Client: What is the target, and where does the binder sit?

Consultant: It is bacterial bS6, a protein of the small ribosomal subunit. The site is mainly a face of its beta sheet, with adjoining loops and part of a helix.

Client: The target sequence is: MNRTYELMFIVRPDMTDEDLDKLISTLQSAVPAAGGTVKSVDKMGKRRLAYTVRRFNDGIYVLLVVEGGGAVIHELERRLRVTEPVIKFLTVRIDEEQKRLAKIKAIRDARRKVSAQPAAPAEEAAAPAAETPATA

The starting minibinder, 77 residues long, is: GKMFALAPDGLVEIDVRDDRLTVRPPGKPPQVAEIDPDLRVQNAIYQPHKDYLYVPLFTDDPDDLAGELYRFDLSNQ

Here is the predicted structure of the unmutated complex.
């Protein structure tokens, strides 16, 4: 059974772009070997950690979107656990969240007729966007 | 704890209490997720291509590598 997974991982901030690209390439090769497909790779850049990990106040964030069975995500997680520069990794299962969000959206659309007056966008921000996975 | 992420429509509030993560985009209804209360919000990352907000949560234990990623679609009403 194929599902879409988003895997975010965070590496130490002193990792060179060359070494990071090699790690990403290794993960990208592991996906089809486990029967999956890489949908996208986003290098989201260096960002602050909420606490110091070993001596690092920052981490480099990468988002990898894959499609496949559970074996794909388990293999990626296994590799990340044994990859020394990796500080954290996080997984969400998008397709289950999409089902729940679609149900909520249908209810809201049935009663929505008022457009909120937009606040002027403050630019200066180059923040990434997110889709709502929020279900419990 | 509260934090904010800047999106084109303004500041998005991210509020974490106990087992609840609430995201409040300006001028839109809040979006809520149930979370593990041991997790800490580390960031709120706006991705403009799809108008998504990513909220990574993980423990403060450096030996606990795995965490949870929440994604919010800010284009939803």
């Amino acid at each position: 059974m194929n599902r879409t997974y988003e895997l975010m991982f965070i590496v130490r901030p002193d990792m060179t772009d060359e070494d990071l690209d090699k790690l990403i390439s290794t993960l990208q090769s592991a996906v089809p070997a486990a029967g999956g497909t890489v949908k996208s790779v986003d290098k989201m850049g260096k960002r602050r950690l909420a606490y110091t990990v070993r001596r690092f106040n920052d981490g480099i964030y990468v988002l990898l979107v894959v499609e496949g069975g559970g074996a794909v995500i388990h293999e990626l997680e296994r590799r990340l656990r044994v990859t020394e520069p990796v500080i954290k990794f996080l997984t969400v299962r998008i397709d289950e969240e999409q089902k729940r969000l679609a149900k909520i959206k249908a209810i809201r659309d049935a009663r929505r007729k008022v457009s909120a007056q937009p606040a002027a966008p403050a630019e200066e921000a180059a923040a990434p966007a997110a889709e709502t996975p929020a279900t419990a | 704890g509260k934090m904010f992420a800047l999106a084109p429509d303004g500041l998005v509030e991210i509020d974490v209490r106990d087992d609840r993560l609430t995201v409040r985009p300006p001028g839109k209804p809040p979006q809520v997720a149930e979370i593990d209360p041991d997790l800490r919000v580390q960031n709120a990352i706006y991705q403009p291509h799809k108008d998504y907000l990513y909220v990574p949560l993980f423990t403060d234990d450096p030996d606990d590598l795995a965490g949870e990623l929440y994604r919010f679609d800010l284009s939803n009403q």

What holds them together?

Consultant: All structures here are modeled, so every effect on binding is a prediction, not a measurement. Binder Ile45, Tyr54, Pro56 and Leu69 surround target Met8. Binder Leu65 and Gly67 form backbone hydrogen bonds with target Phe89, while the binder loop around Asp61 offers its backbone to target Lys88.

Client: The start is the current lead. What comes of p.Tyr46Val + p.Gly67Pro + p.Leu74Val?

Consultant: It is far inferior by the score, with no reliable binding arrangement. Binder Tyr46 and Leu74 have no lasting target contacts to lose. Proline at 67 lacks an amide hydrogen and restricts the backbone, so it plausibly spoils the pairing with target Phe89.

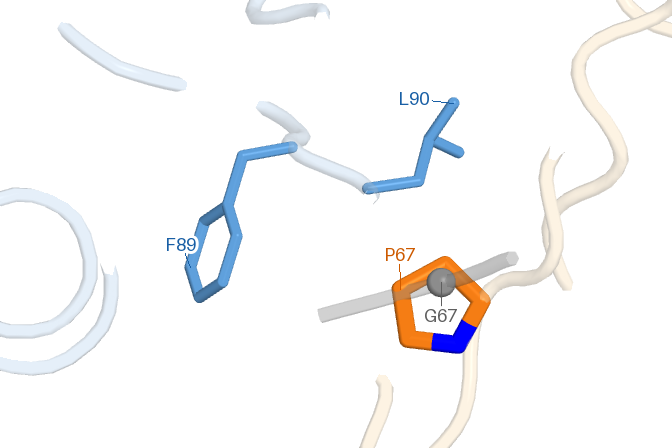
Binder p.Gly67Pro is shown by target Phe89 and Leu90, with the old residue gray, the new orange and the target blue. Here and below, any dashes link polar atoms that lie close in one sampled model; the description keeps to bonds found in a majority of the models.

Client: And p.Pro56Tyr + p.Asp60Tyr?

Consultant: By the score it is far inferior, and its placement is uncertain. Binder Asp60 only grazes target Tyr51, but Pro56 nestles against target Met8 and Leu90, where a tyrosine ring may not fit.

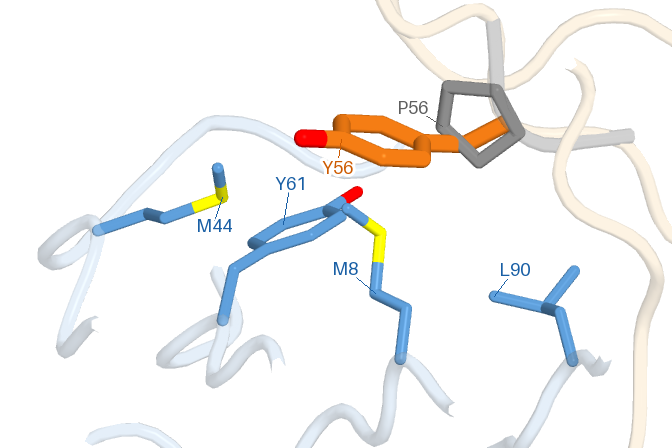
Binder p.Pro56Tyr is overlaid on the earlier pose beside target Met8, Met44, Tyr61 and Leu90.

Client: How does p.Asp51Gly + p.Tyr52Arg fare?

Consultant: It is about level by the score, so the lead stays. Binder position 51 remains out of contact. Position 52 trades a faint touch on target Glu131 for a salt bridge to target Glu6, but the binder shifts and shows no net benefit.

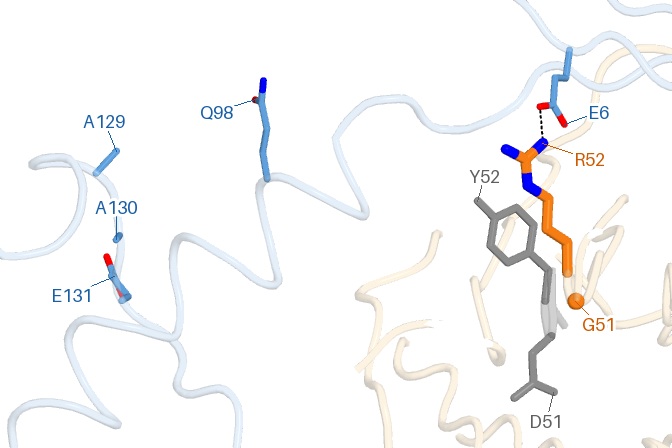
Binder p.Asp51Gly + p.Tyr52Arg appears with target Glu6, Gln98 and Glu131.

Client: What about p.Asn43Gln + p.Thr59Asp?

Consultant: This pair is superior by the score and becomes the current lead. Binder Asp59 keeps the backbone hydrogen bond to target Lys88, adds a salt bridge to it, and gains a backbone bond to target Tyr51. That may outweigh binder position 43 losing its hydrogen bond to target Arg48, though neither edit is tested alone.

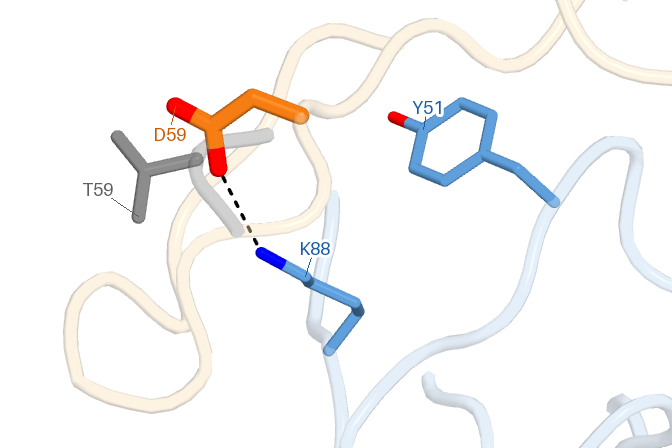
Binder p.Thr59Asp is drawn with target Tyr51 and Lys88.

Client: What happens with p.Glu34Lys + p.His49Phe + p.Asp60Glu?

Consultant: The result is inferior by the score. Binder Lys34 and Phe49 make no lasting contact. Glu60 still rests on target Tyr51 but lacks the backbone hydrogen bond that Asp60 makes there, so the longer side chain may unsettle the loop.

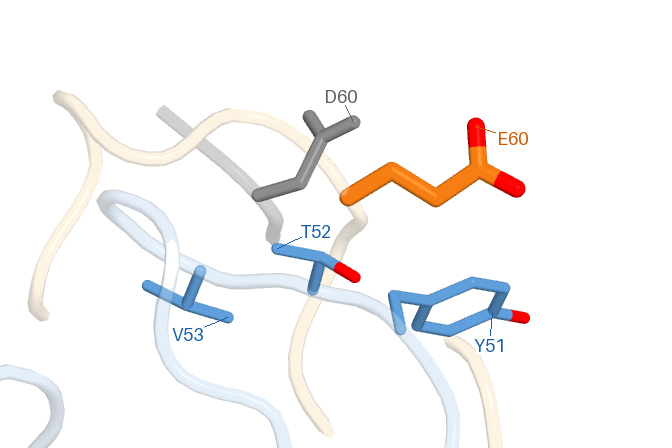
Binder p.Asp60Glu appears beside target Tyr51, Thr52 and Val53.

Client: And p.Asp59Ser + p.Ala66Gly?

Consultant: That round is far inferior by the score. Binder Ser59 loses both the salt bridge and the backbone bond to target Lys88, and binder Asp61 lets go of that lysine too. Gly66 lacks the methyl group that rests on target Phe89. Either edit could contribute.

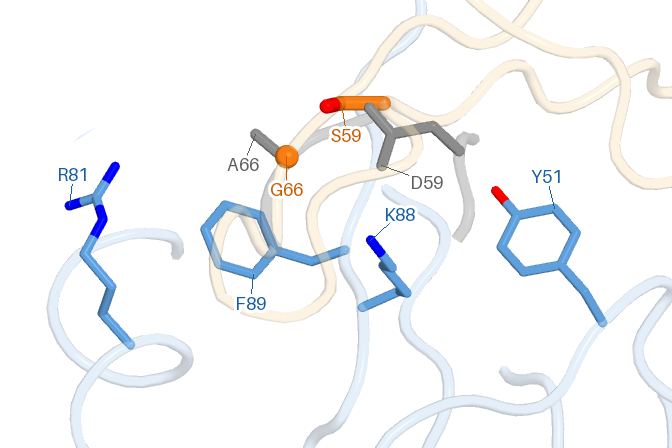
Binder p.Asp59Ser + p.Ala66Gly is shown with target Tyr51, Arg81, Lys88 and Phe89.

Client: How about p.Arg20Glu + p.Gln42Lys + p.Ala66Glu?

Consultant: By the score, far inferior. Binder Lys42 lies against target Ala50 and Tyr51 but loses glutamine's hydrogen bond to the Ala50 backbone. Binder Glu66 bridges to target Arg81 yet sits near target Glu77, whose repulsion may offset the gain. Binder position 20 stays out of contact.

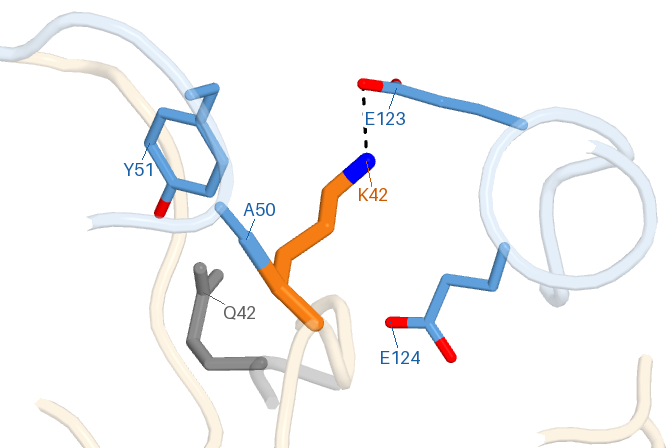
Binder p.Gln42Lys appears by target Ala50 and Tyr51, with the old binder overlaid on the new pose.

Client: What does p.Asp61Thr + p.Pro62Ser + p.Arg71Tyr do?

Consultant: It gives a design far inferior by the score. Binder position 61 loses its backbone bond to target Lys88, and position 62 leaves target Arg54. Tyr71 touches target Val92 but cannot replace arginine's salt bridge to target Glu6. With several anchors gone together, the blame cannot be divided.

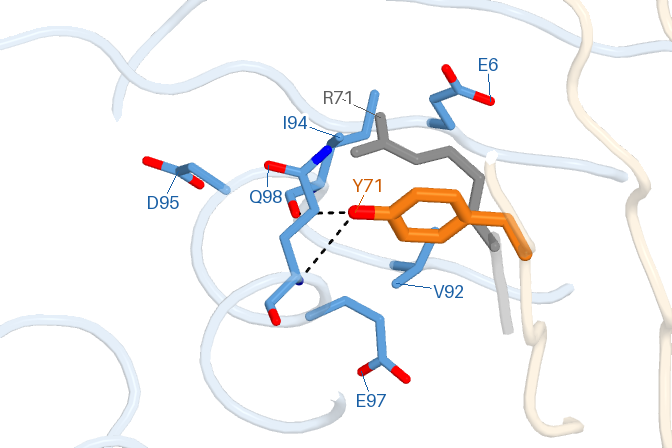
Binder p.Arg71Tyr is drawn with target Glu6, Val92 and Ile94.

Client: And p.Asp64Glu + p.Glu68Asp?

Consultant: The exchange is superior by the score and is carried forward. Binder Glu64 keeps the backbone bond to target Lys88. Position 68 goes from grazing target Leu90 to a salt bridge with target Arg93, while binder Leu69 gains backbone bonds to target Thr91 and Arg93. The shorter aspartate may let the strands pair further.

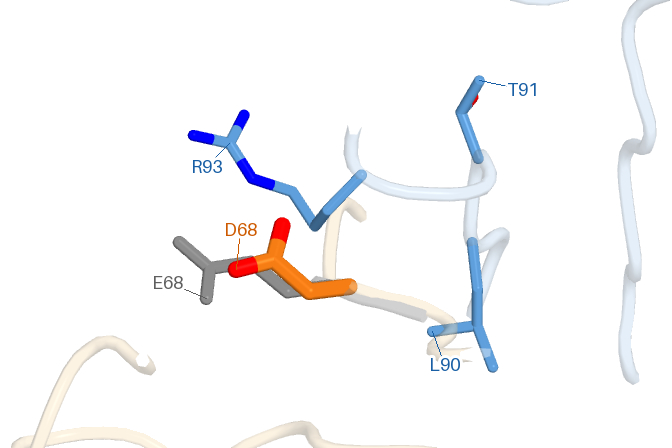
Binder p.Glu68Asp appears with target Leu90, Thr91 and Arg93.

Client: What comes of p.Asp60Gln + p.Arg71Lys?

Consultant: Against the current lead, it is inferior by the score. Binder Lys71 preserves the salt bridge to target Glu6, but Gln60 leaves target Tyr51. The shifted binder also loses Asp59's salt bridge to target Lys88 and Leu65's contact with target Arg81, which may contribute.

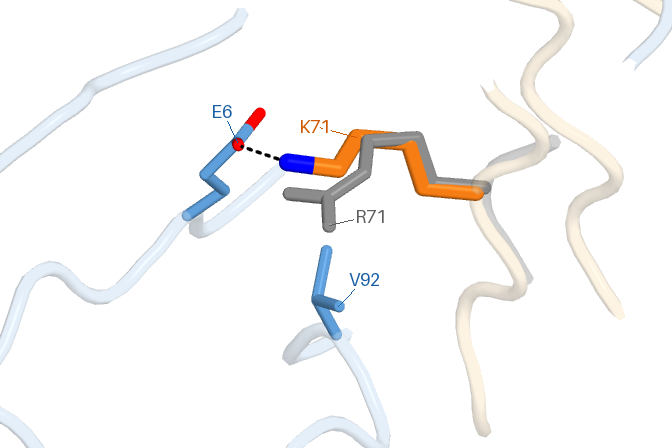
Binder p.Arg71Lys is shown by target Glu6 and Val92, with the old binder overlaid on the new pose.

Client: How does p.Arg40Glu + p.Leu65Pro fare?

Consultant: It is inferior by the score. Binder position 40 touches target Tyr51 either way. Pro65 keeps the backbone bond to target Phe89 but no longer reaches target Ile87, suggesting that leucine's longer hydrophobic side chain is useful.

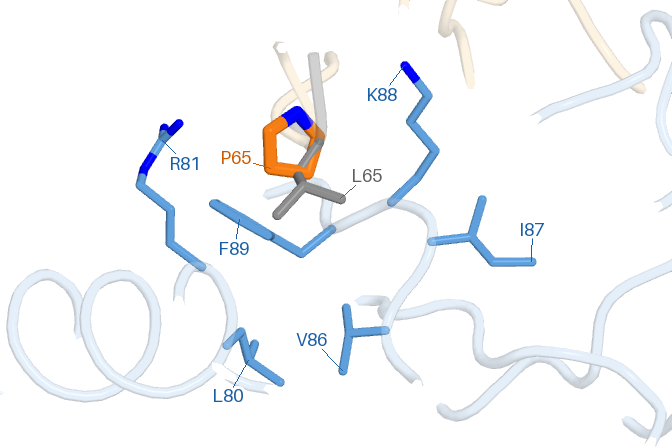
Binder p.Leu65Pro is drawn with target Arg81, Ile87 and Phe89.

Client: And p.Ala33Lys + p.Arg40Leu?

Consultant: The score is essentially unchanged, and the lead stands. Binder position 33 stays out of contact, and Leu40 rests on target Tyr51 as arginine does, so that contact seems not to need a charge.

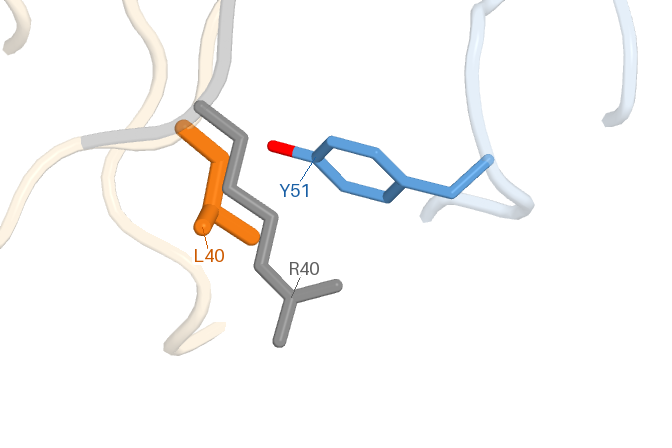
Binder p.Arg40Leu appears beside target Tyr51.

Client: What about p.Tyr54Arg + p.Asp61Glu + p.Leu69Arg?

Consultant: Far inferior by the score, it has no dependable docked arrangement. In the lead, binder Tyr54 and Leu69 together cover target Met8, Leu63, Leu90 and Val92, and Tyr54 hydrogen-bonds to target Glu6. Burying two charges on that greasy patch is probably costly, though Glu61 could also disturb the loop at target Lys88.

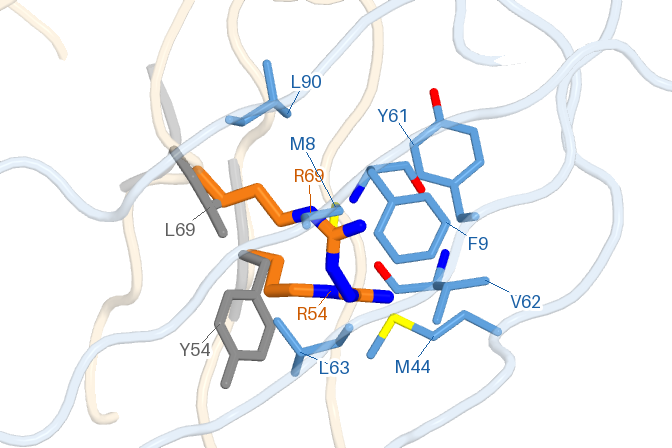
Binder p.Tyr54Arg + p.Leu69Arg is overlaid on the earlier pose near target Met8, Leu63 and Leu90.

Client: What happens with p.Ile45Lys + p.Leu57Phe + p.Asp68Glu?

Consultant: This combination is far inferior by the score. Binder Lys45 keeps target Arg47 and Tyr61 but loses target Met8 and Met44, which likely prefer a hydrophobic partner. Glu68 gives up the salt bridge to target Arg93. Binder position 57 only brushes target Leu90 in either form.

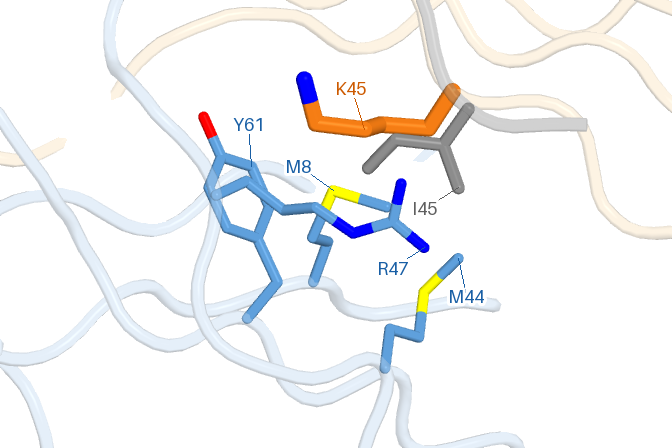
Binder p.Ile45Lys is shown with target Met8, Met44, Arg47 and Tyr61.

Client: And p.Val32Glu + p.Gln42Ile + p.Phe58Ala?

Consultant: By the score it is superior, making it the current lead. Binder Ile42 holds target Ala50 through a backbone bond and adds packing against target Ile10, Leu49 and Tyr51. Ala58 gives up phenylalanine's contacts with target Ile10 and Leu90 but gains a backbone bond to target Tyr51. Isoleucine may be taking over from the lost ring as the binder resettles. Binder position 32 makes no lasting contact.

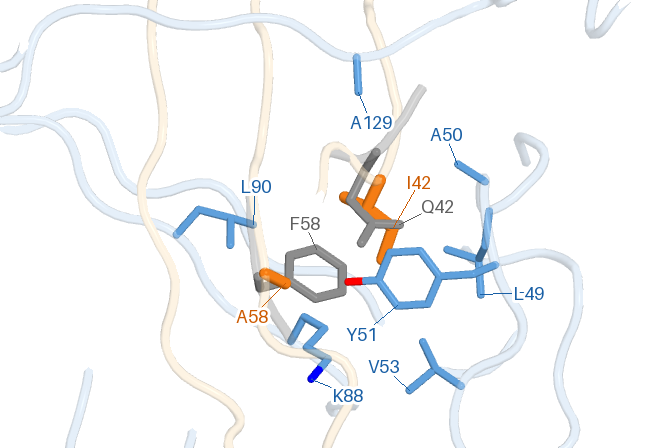
Binder p.Gln42Ile + p.Phe58Ala appears by target Leu49, Ala50, Tyr51 and Lys88, with the old binder overlaid on the new pose.

Client: How about p.Ala58Leu + p.Ala66Glu + p.Gly67Gln?

Consultant: That is far inferior by the score, and no convincing complex emerges. Binder Gly67 pairs with the backbone of target Phe89 and Thr91, where a side chain may intrude. Leu58 might also crowd target Tyr51, and Glu66 puts a charge where alanine meets target Phe89.

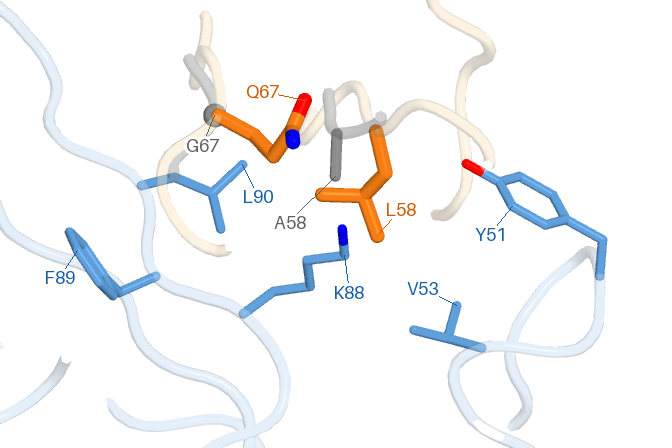
Binder p.Ala58Leu + p.Gly67Gln is drawn with target Tyr51, Lys88, Phe89 and Leu90.

Client: What does p.Ala5Ile + p.Gln43Met + p.Ala44Asn do?

Consultant: It leaves the design far inferior by the score. Binder Met43 lies against target Arg47 and Tyr61 but loses glutamine's hydrogen bond to the backbone of target Arg48. Binder positions 5 and 44 remain out of contact, so the contacts hardly explain a drop this large.

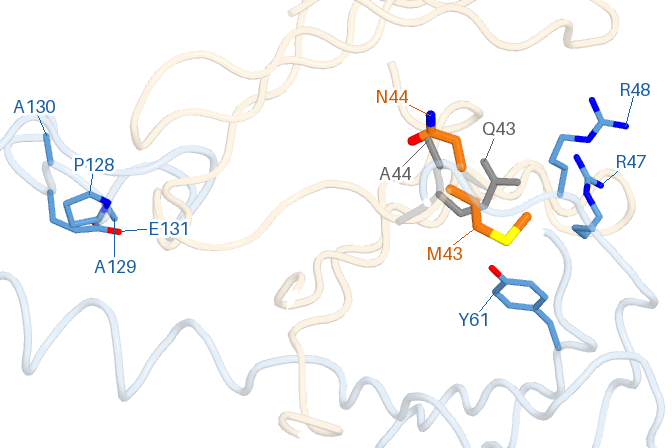
Binder p.Gln43Met + p.Ala44Asn appears with target Arg47, Arg48 and Tyr61.

Client: And p.Asp19Arg + p.Asp60Gln + p.Arg71Lys?

Consultant: This round is superior by the score and takes the lead. Binder Gln60 rests on target Tyr51, which Asp60 only grazes, Lys71 keeps the bridge to target Glu6, and Leu65 regains target Arg81. The same edits at 60 and 71 are inferior on an earlier lead, so the difference may come from the reshaped surroundings at binder 42 and 58, or from Arg19, although it has no lasting target contact.

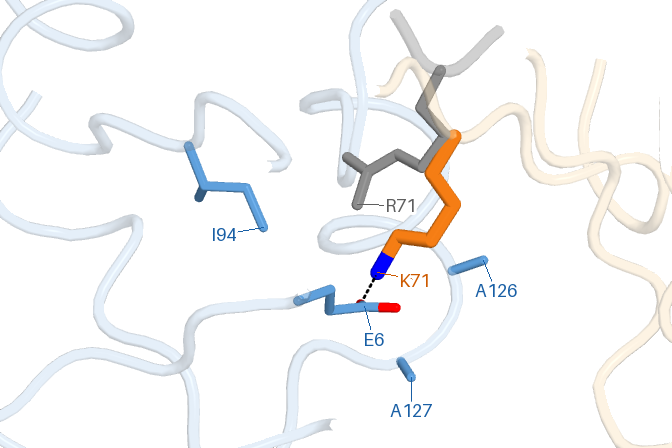
Binder p.Arg71Lys is shown with target Glu6, Ile94 and Ala126.

Client: Which design is best overall?

Consultant: That one, far superior to the start by the score, with a confidently predicted interface. Its sequence is: GKMFALAPDGLVEIDVRDRRLTVRPPGKPPQEAEIDPDLRVIQAIYQPHKDYLYVPLADQDPDELAGDLYKFDLSNQ

It carries p.Asp19Arg + p.Val32Glu + p.Gln42Ile + p.Asn43Gln + p.Phe58Ala + p.Thr59Asp + p.Asp60Gln + p.Asp64Glu + p.Glu68Asp + p.Arg71Lys.

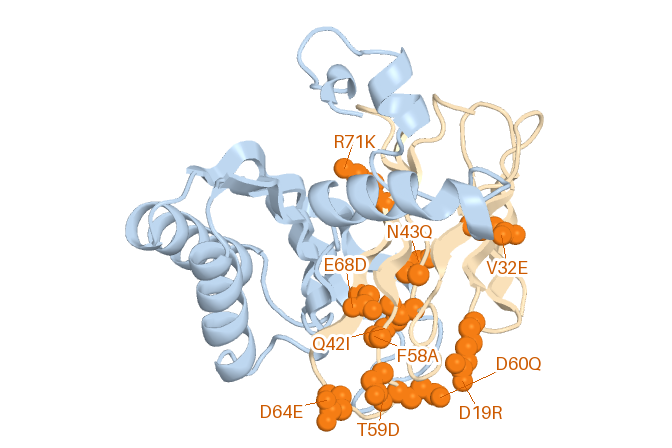
The whole complex shows the target pale blue, the binder pale orange and the changed side chains as orange spheres.

Client: So what does this target want from a binder?

Consultant: The predictions favor a hydrophobic cover over target Met8, made by binder Ile45, Tyr54, Pro56 and Leu69, with Leu65 reaching target Ile87. They favor small binder residues, Ala66 and Gly67, where the backbones pair, and hydrophobic Ile42 together with small Ala58 near target Tyr51. Around the rim they favor hydrogen-bonding Gln43, short acids at binder 59 and 68, a positive charge at binder 71 facing target Glu6, and a loop whose backbone cradles target Lys88.

They disfavor charges in the hydrophobic center, bulk at binder 56 or 67, and proline at binder 65 or 67. Since the edits all come in groups, each preference is an inference and may depend on its neighbors.